Interviewer: The target is the flagellar protein FlgN from Gammaproteobacteria, with this sequence: MNDKSNQFLSILQTEIHHIEHLYDLLIAEKSAIETNQIADLDEISQNKQQALINIEDASRHRAEFLLAAVQAPSDKERLRKFIDNAPKMDKELLEKRFSLLDDALSKCKEQNNINAMIISMNQRHIERNMNILKGIDNNSMTYTNKGTTQAAQEKLSGVKA

The starting minibinder is: MDSDSVWDIFLLIFLVFENEFKYYKYIIEELKKKGSSDAKRYEKRYEKQEKAFKKFLDRMADD

In silico complex, binder last:
Amino acid sequence: MNDKSNQFLSILQTEIHHIEHLYDLLIAEKSAIETNQIADLDEISQNKQQALINIEDASRHRAEFLLAAVQAPSDKERLRKFIDNAPKMDKELLEKRFSLLDDALSKCKEQNNINAMIISMNQRHIERNMNILKGIDNNSMTYTNKGTTQAAQEKLSGVKA
Amino acid sequence: MDSDSVWDIFLLIFLVFENEFKYYKYIIEELKKKGSSDAKRYEKRYEKQEKAFKKFLDRMADD
Repeated sequence: MNDKSNQFLSILQTEIHHIEHLYDLLIAEKSAIETNQIADLDEISQNKQQALINIEDASRHRAEFLLAAVQAPSDKERLRKFIDNAPKMDKELLEKRFSLLDDALSKCKEQNNINAMIISMNQRHIERNMNILKGIDNNSMTYTNKGTTQAAQEKLSGVKA
Repeated sequence: MDSDSVWDIFLLIFLVFENEFKYYKYIIEELKKKGSSDAKRYEKRYEKQEKAFKKFLDRMADD
């Protein structure tokens, strides 16, 4: 295994670790939302912020490594060139480890969308109950809530960046 | 390998913060309805999250 390949694999593993930690926090968040544990949600939010900092730091370290390792006009092209220039055996491991990074990101996006839908559903229940008590403008509130509901559904439809 | 992994990281961060803002608005409104003084504490944390989000947005603008 080439020394540069080993360094890149280690950098990827650190990034994956922090993303997997975020995933665990998102799972805990779902449970706290479902049980209406406001105090737990505040603690989870603080831990999520630290996880995002750690993810960003790991991503920046990977970008700096590639910038030093290869010359290309963008981070995407530097990644492609680094992998393409690696020995054949190393290339397969690099692509596999990067695929694990993609998988971890997809799990976080998916779970975050689930949590967003649950939050939006709770907001709709509160708004609907207030409209029933007033009795008159249920249909006009429904038009306003359609915008919020459509945004949550669009995220759940798997729109990718 | 056609995806832009740097963009994918920033997109994840953006989506997580967006969800946070929705939930903090929900918590603050519920606490205000109850007359709880905790509402001000959570408003302060919302502002802290806004500052953190701006730092990430500024970083994306430098690309």

Designer: All structures here, and all verdicts on whether a mutation strengthens, weakens or preserves binding, are computed rather than measured.

Interviewer: What does N19V do to the binder?

Designer: Predicted affinity stays about the same, so the starting design remains the reference. In the binder's first helix, N19 hydrogen-bonds to target N112 and rests against target A116. Valine gives up the bond but touches both residues, which may compensate.

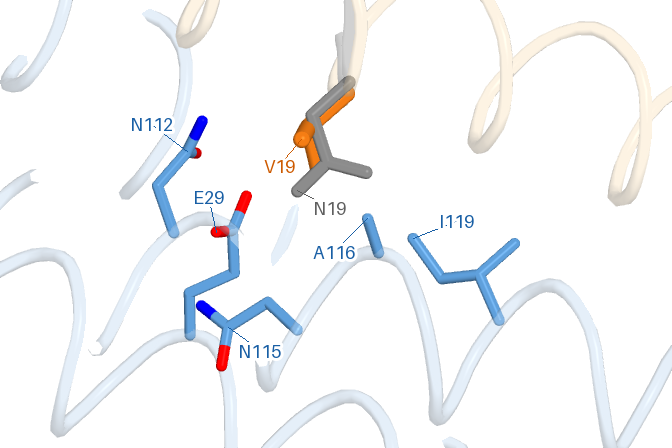
N19V near target N112 and A116, with the old side chain gray, the new one orange and target residues blue. Only one of the repeated predictions is pictured each time, with dashes for its possible hydrogen bonds; the text goes by what most predictions agree on, which may be fewer bonds.

Interviewer: How about S5E+L15S+E20Y+Y23M?

Designer: Predicted affinity falls. Binder S5 loses its hydrogen bond to target R62, and its replacement puts a negative charge near target D102. Tyrosine at binder position 20 gives up the salt bridge to target K48 and the hydrogen bond to target S45. Binder S15 adds a bond to target N112 and M23 keeps the old contacts, so the changes at 5 and 20 are the likelier costs.

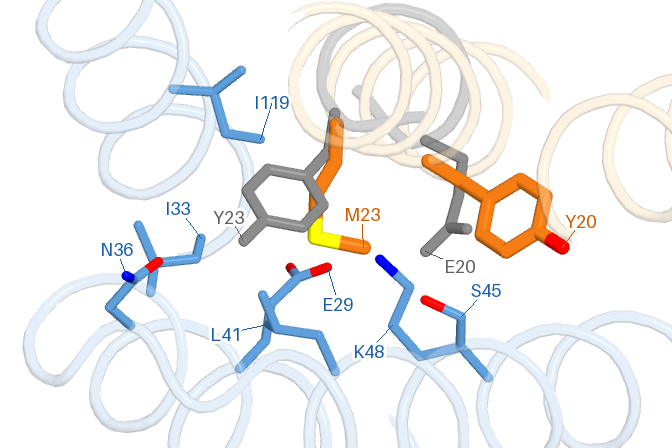
Y23M and E20Y beside target L41, S45, K48 and I119.

Interviewer: And D4L+L11F+N19L+R59F?

Designer: This variant lowers predicted affinity. The new side chains do find partners: binder L4 reaches target F98, L101 and L105, F11 meets target K109, and L19 spreads to target N115 and I119. But the pose shifts, and the binder loses its salt bridge from R59 to target E56, along with hydrogen bonds to target R62, K76 and N112. The extra hydrophobic contact apparently cannot make up for that.

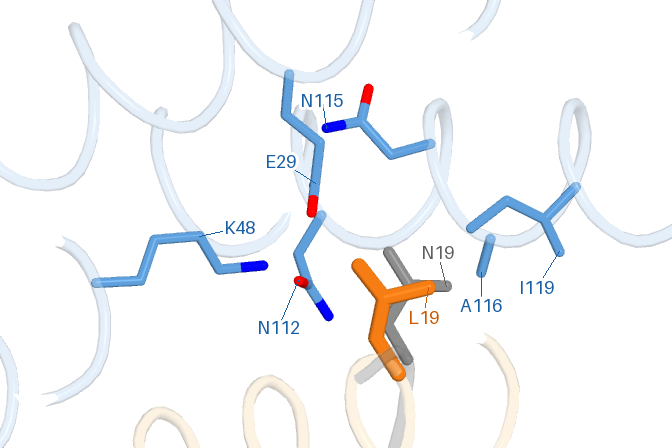
N19L with target N112, N115, A116 and I119.

Interviewer: What happens with L11Y alone?

Designer: Predicted affinity holds roughly steady, and the reference stands. Leucine and tyrosine both only graze target K109, suggesting that this binder position lies at the edge of the interface.

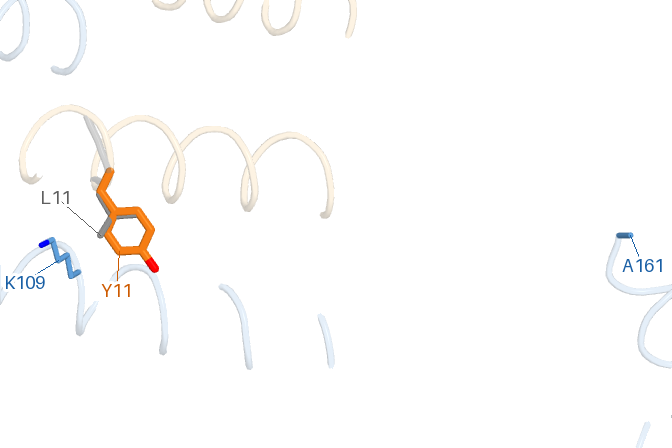
L11Y near target K109 and A161.

Interviewer: What about D2E+F10I+I13V+Y42K?

Designer: Predicted affinity drops. Shortening binder I13 to valine keeps target L52 in reach but loses target E56. In the second helix, lysine at 42 forms a salt bridge with target D42 but forfeits the ring's contact with target I38. Binder position 2 loses a backbone hydrogen bond to target K76, while position 10 has no steady partner either way. Reduced packing may matter, but no mutation is isolated.

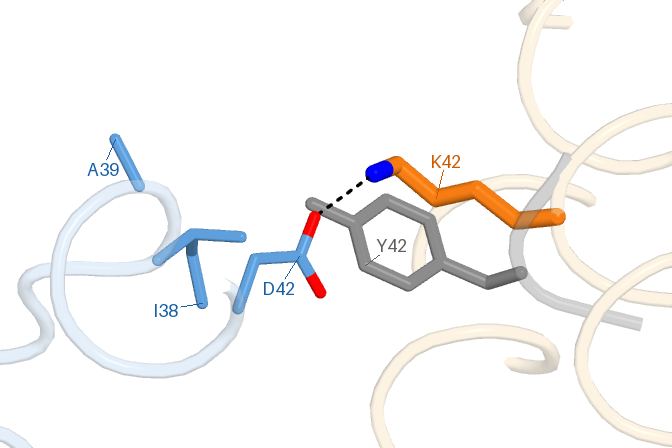
Y42K beside target I38, A39 and D42.

Interviewer: Where does D8E+V16W+Y23W+F56V lead?

Designer: To a steep fall in predicted affinity, with no reliable model of the complex. In the reference, binder V16 and F56 touch target L52, Y23 lies against target L41 and I119, and D8 pairs with target K109. The bulky tryptophans could crowd the interface, though without a pose that is conjecture.

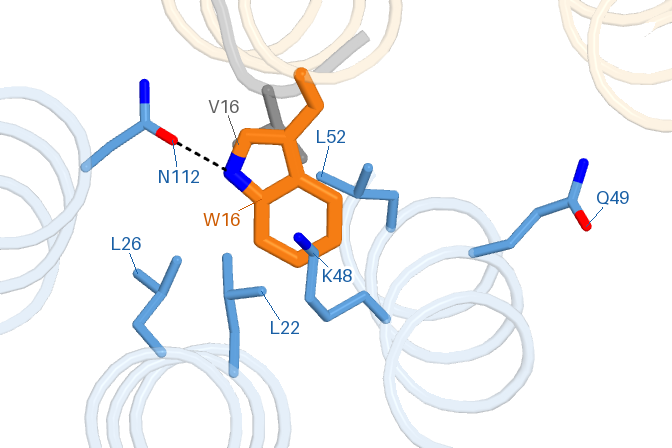
V16W among target L22, L26, K48 and L52.

Interviewer: What does V6F do?

Designer: Predicted affinity rises, and this variant becomes the reference. Near the start of the binder's first helix, valine touches only target D75. Phenylalanine keeps that contact and extends to target R62, A63, L66 and L79. The ring seems to fill a largely hydrophobic patch beyond valine's reach.

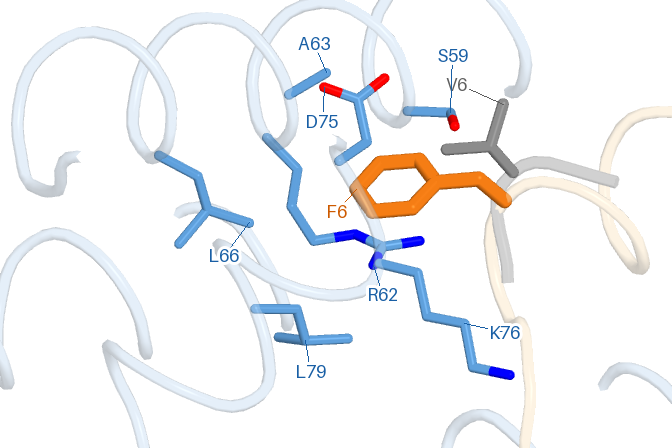
V6F among target R62, A63, L66, D75 and L79.

Interviewer: With F6 in place, how does W7Q+I9V+I13T+K48L fare?

Designer: Predicted affinity goes down. Valine at binder position 9 retains target I55 and L105 but loses target I19 and S59. Threonine at 13 only brushes target L52, where isoleucine sat against it and target E56. Binder positions 7 and 48 have little contact before or after, so trimming the isoleucines is the probable cause.

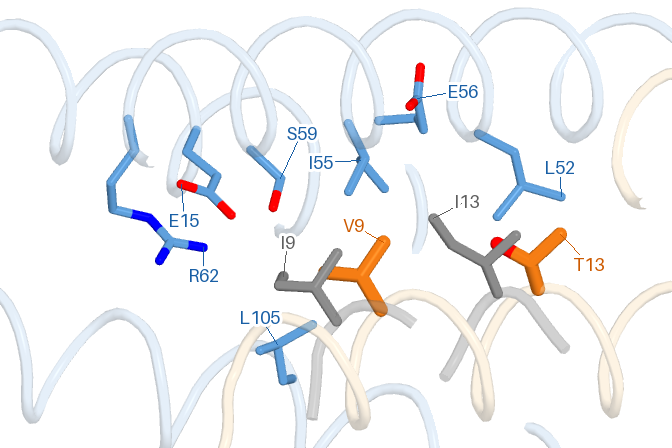
I9V and I13T with target L52, I55, E56, S59 and L105.

Interviewer: And F17H+E18R+N19L+E20Y?

Designer: Predicted affinity falls sharply, and no dependable pose emerges. The mutations replace binder F17, which touches target L52, and N19 and E20, which bond to target N112, S45 and K48. Binder E18 has no steady partner. Altering so much of one helical turn may leave too little to anchor it.

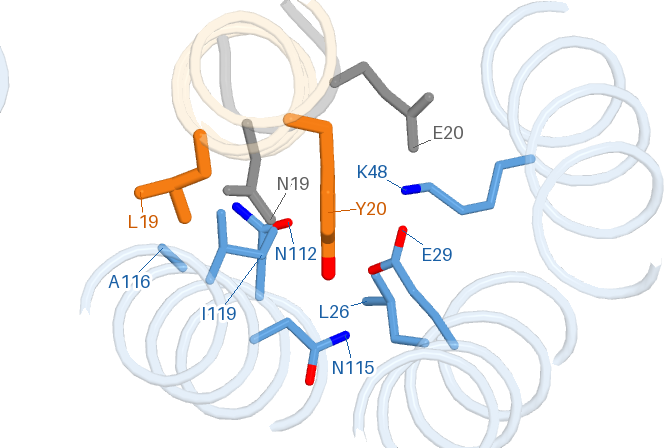
E20Y and N19L, laid onto the earlier design's pose, near target E29, K48, N112 and A116.

Interviewer: What comes of L12F?

Designer: A large fall in predicted affinity. Phenylalanine touches the same target residues as leucine: L22, L105, C108 and K109. Yet the pose moves, separating binder F6 from target L66, D8 from target K109 and L15 from target N112. I infer that leucine already fills this site and the ring pushes the helix out of place.

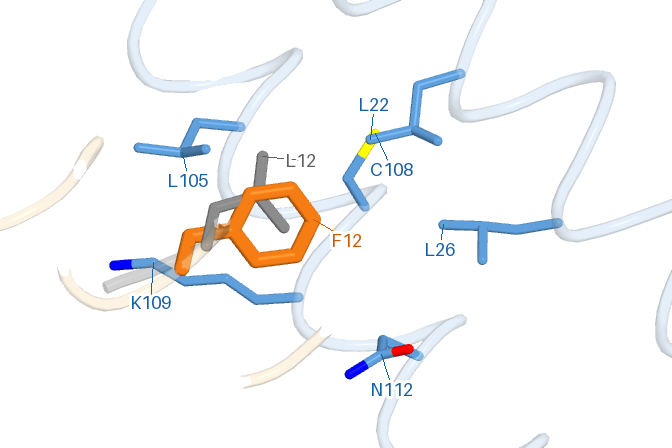
L12F among target L22, L105, C108 and K109.

Interviewer: How about K22E?

Designer: Predicted affinity is essentially unchanged, and the mutation is not kept. The binder's lysine skims target S120 and the glutamate skims target Q123, probably too lightly for the charge reversal to matter.

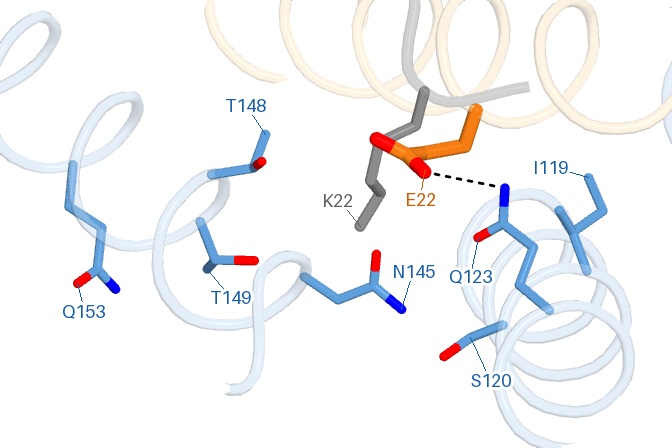
K22E near target I119, S120 and Q123.

Interviewer: And E30Q?

Designer: Predicted affinity hardly moves, so the reference stays. Glutamine touches target I126 more lightly than glutamate does, and binder Y26 loses that contact. The charge at binder position 30 appears dispensable.

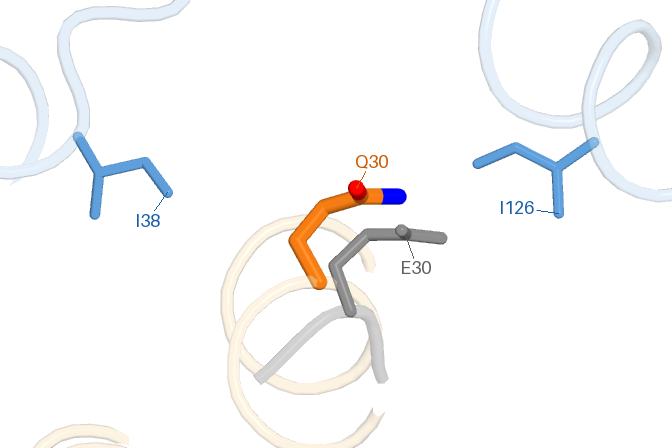
E30Q, with the old binder laid onto the new pose, near target I38 and I126.

Interviewer: What does I9N+F14N+A52R+R59K give?

Designer: Predicted affinity plunges, leaving no trustworthy pose. Binder I9 normally nestles among target I19, I55 and L105, a poor setting for polar asparagine. Arginine also adds bulk where binder A52 meets target Q49, and lysine replaces an arginine paired with target E56 and D57. Binder F14 has no steady target contact. I suspect I9N, but cannot single it out.

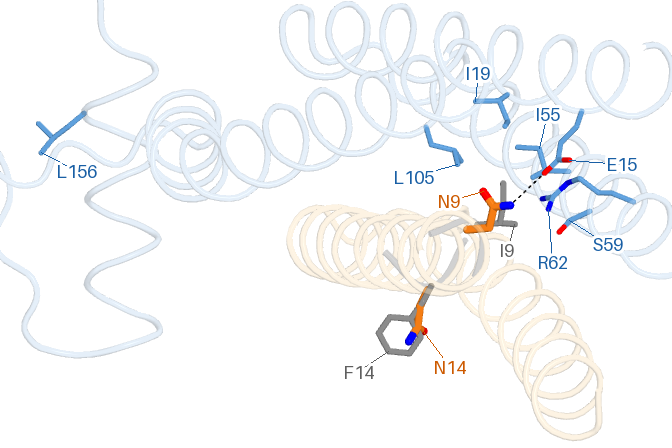
I9N and F14N with target I19, I55, S59 and L105.

Interviewer: What about D2S+D8E+V16I+K22E?

Designer: Predicted affinity declines, although the new contacts look reasonable. Binder S2 and E22 make backbone hydrogen bonds to target D102 and Q123, E8 keeps the salt bridge to target K109, and I16 adds target L26 and N112. However, binder F6 loses target R62 and A63, which may outweigh those gains.

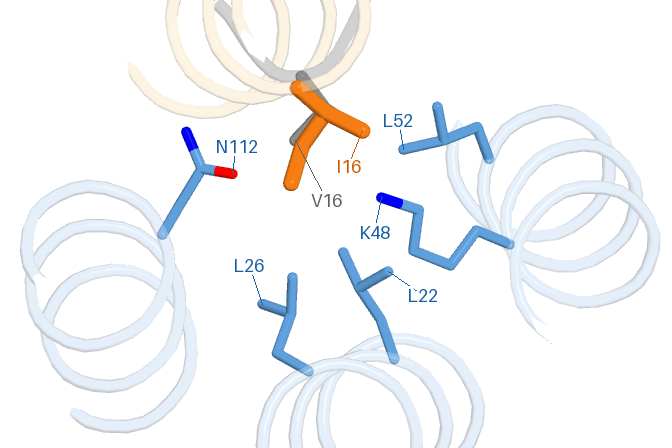
V16I among target L22, L26, L52 and N112.

Interviewer: And I13M by itself?

Designer: Predicted affinity falls. Methionine touches target L52 and E56 just as isoleucine does, so those contacts don't explain it. The salt bridge from binder D8 to target K109 disappears, and the stiffer, branched isoleucine may simply fit better.

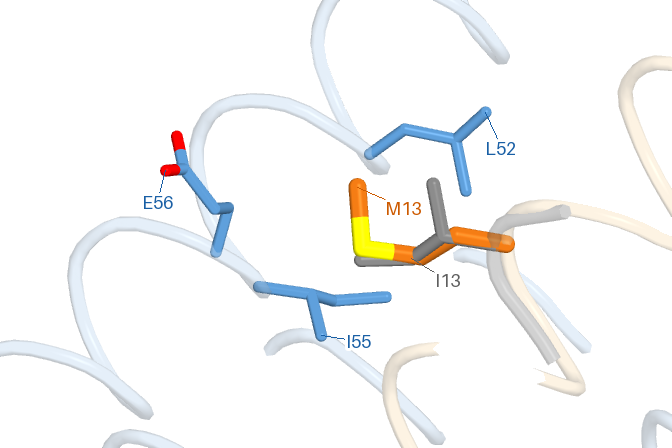
I13M beside target L52, I55 and E56.

Interviewer: How does L15I+V16L+E18P+R45Q turn out?

Designer: Predicted affinity falls a long way, and the binder cannot be placed with confidence. In the reference, binder L15 bonds through its backbone to target N112, V16 touches target L52, and R45 touches target Q46. Binder E18 has no steady partner, but proline lacks the backbone hydrogen a helix needs and could distort this whole stretch.

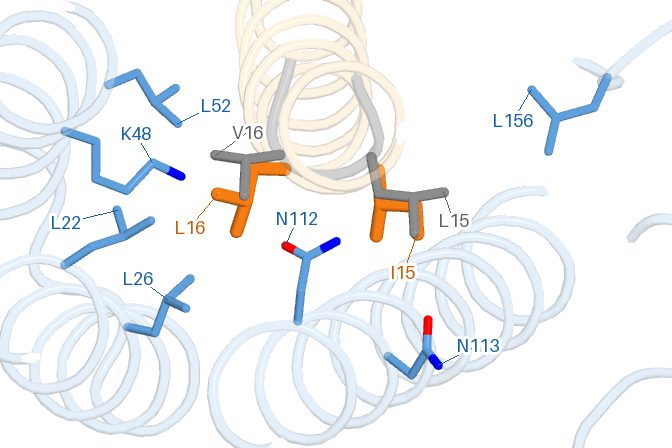
V16L and L15I near target L22, L26, L52 and N112.

Interviewer: What happens with E20Q+K22E+Y23L+Y42F?

Designer: Predicted affinity rises, making this the new reference. Binder E20 paired with target K48 but sat close to negatively charged target E29. Glutamine removes that repulsion while hydrogen-bonding to target S45 and K48. Leucine at 23 keeps target L41 and I119 and adds target E29 and I33. Binder E22 bonds to target Q123, and F42 retains target I38 and D42. Since K22E alone changes little, positions 20 and 23 are plausible sources of the gain, but neither is isolated.

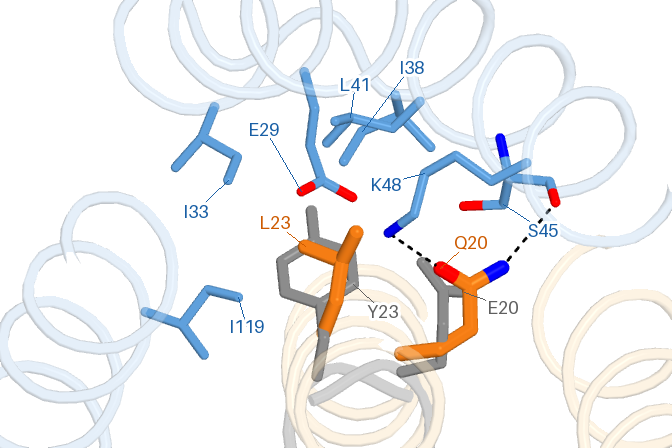
Y23L and E20Q with target E29, I33, L41, S45, K48 and I119.

Interviewer: And L11E+N19T+Y26L+F56A on that reference?

Designer: Predicted affinity drops. Binder E11 gains a salt bridge to target K109, and L26 still covers target N122 and I126. But T19 bonds only to the side chain of target N112, losing the bond to its backbone, and alanine at 56 cannot reach target E56. Either loss could contribute.

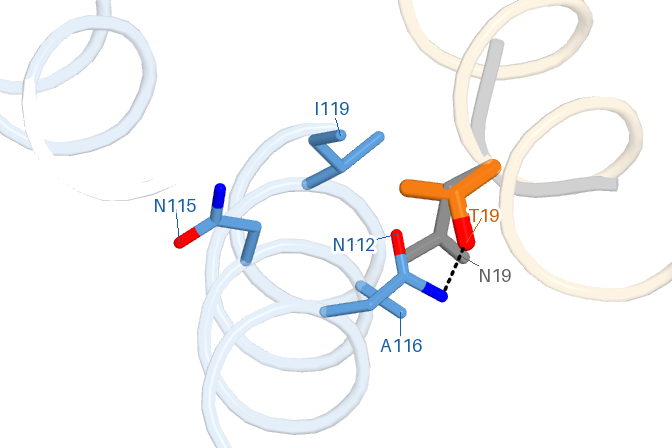
N19T near target N112, N115, A116 and I119.

Interviewer: Which design is best overall?

Designer: The one carrying V6F+E20Q+K22E+Y23L+Y42F, which has higher predicted affinity than the start and a confidently modelled interface: MDSDSFWDIFLLIFLVFENQFELYKYIIEELKKKGSSDAKRFEKRYEKQEKAFKKFLDRMADD

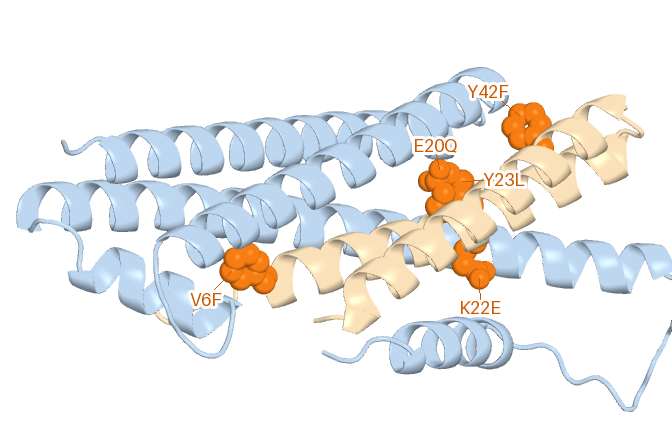
The final complex, with the target pale blue, the binder pale orange and side chains that differ from the start as orange spheres.

Interviewer: What does this target want from a binder?

Designer: The predictions favor a first helix with closely fitted hydrophobic side chains. The best single-mutation evidence supports phenylalanine at binder position 6 against target L66 and L79, leucine at 12 against target L22 and C108, and isoleucine at 13 against target L52. Combined variants suggest keeping binder I9 and a small V16, with L23 against target I33, L41 and I119.

They also favor neutral hydrogen bonding from binder Q20 to target S45 and K48. Binder N19 suits target N112, though valine is tolerated. The second helix contributes rings at 42 and 56 and arginines near the target's acidic D42, E56 and D57, while binder positions 11, 22 and 30 accept the single changes tried. The predictions argue against a ring at 12 or methionine at 13 and, less directly, against smaller or polar residues at 9 and 13, tyrosine at 20, and proline within the first helix.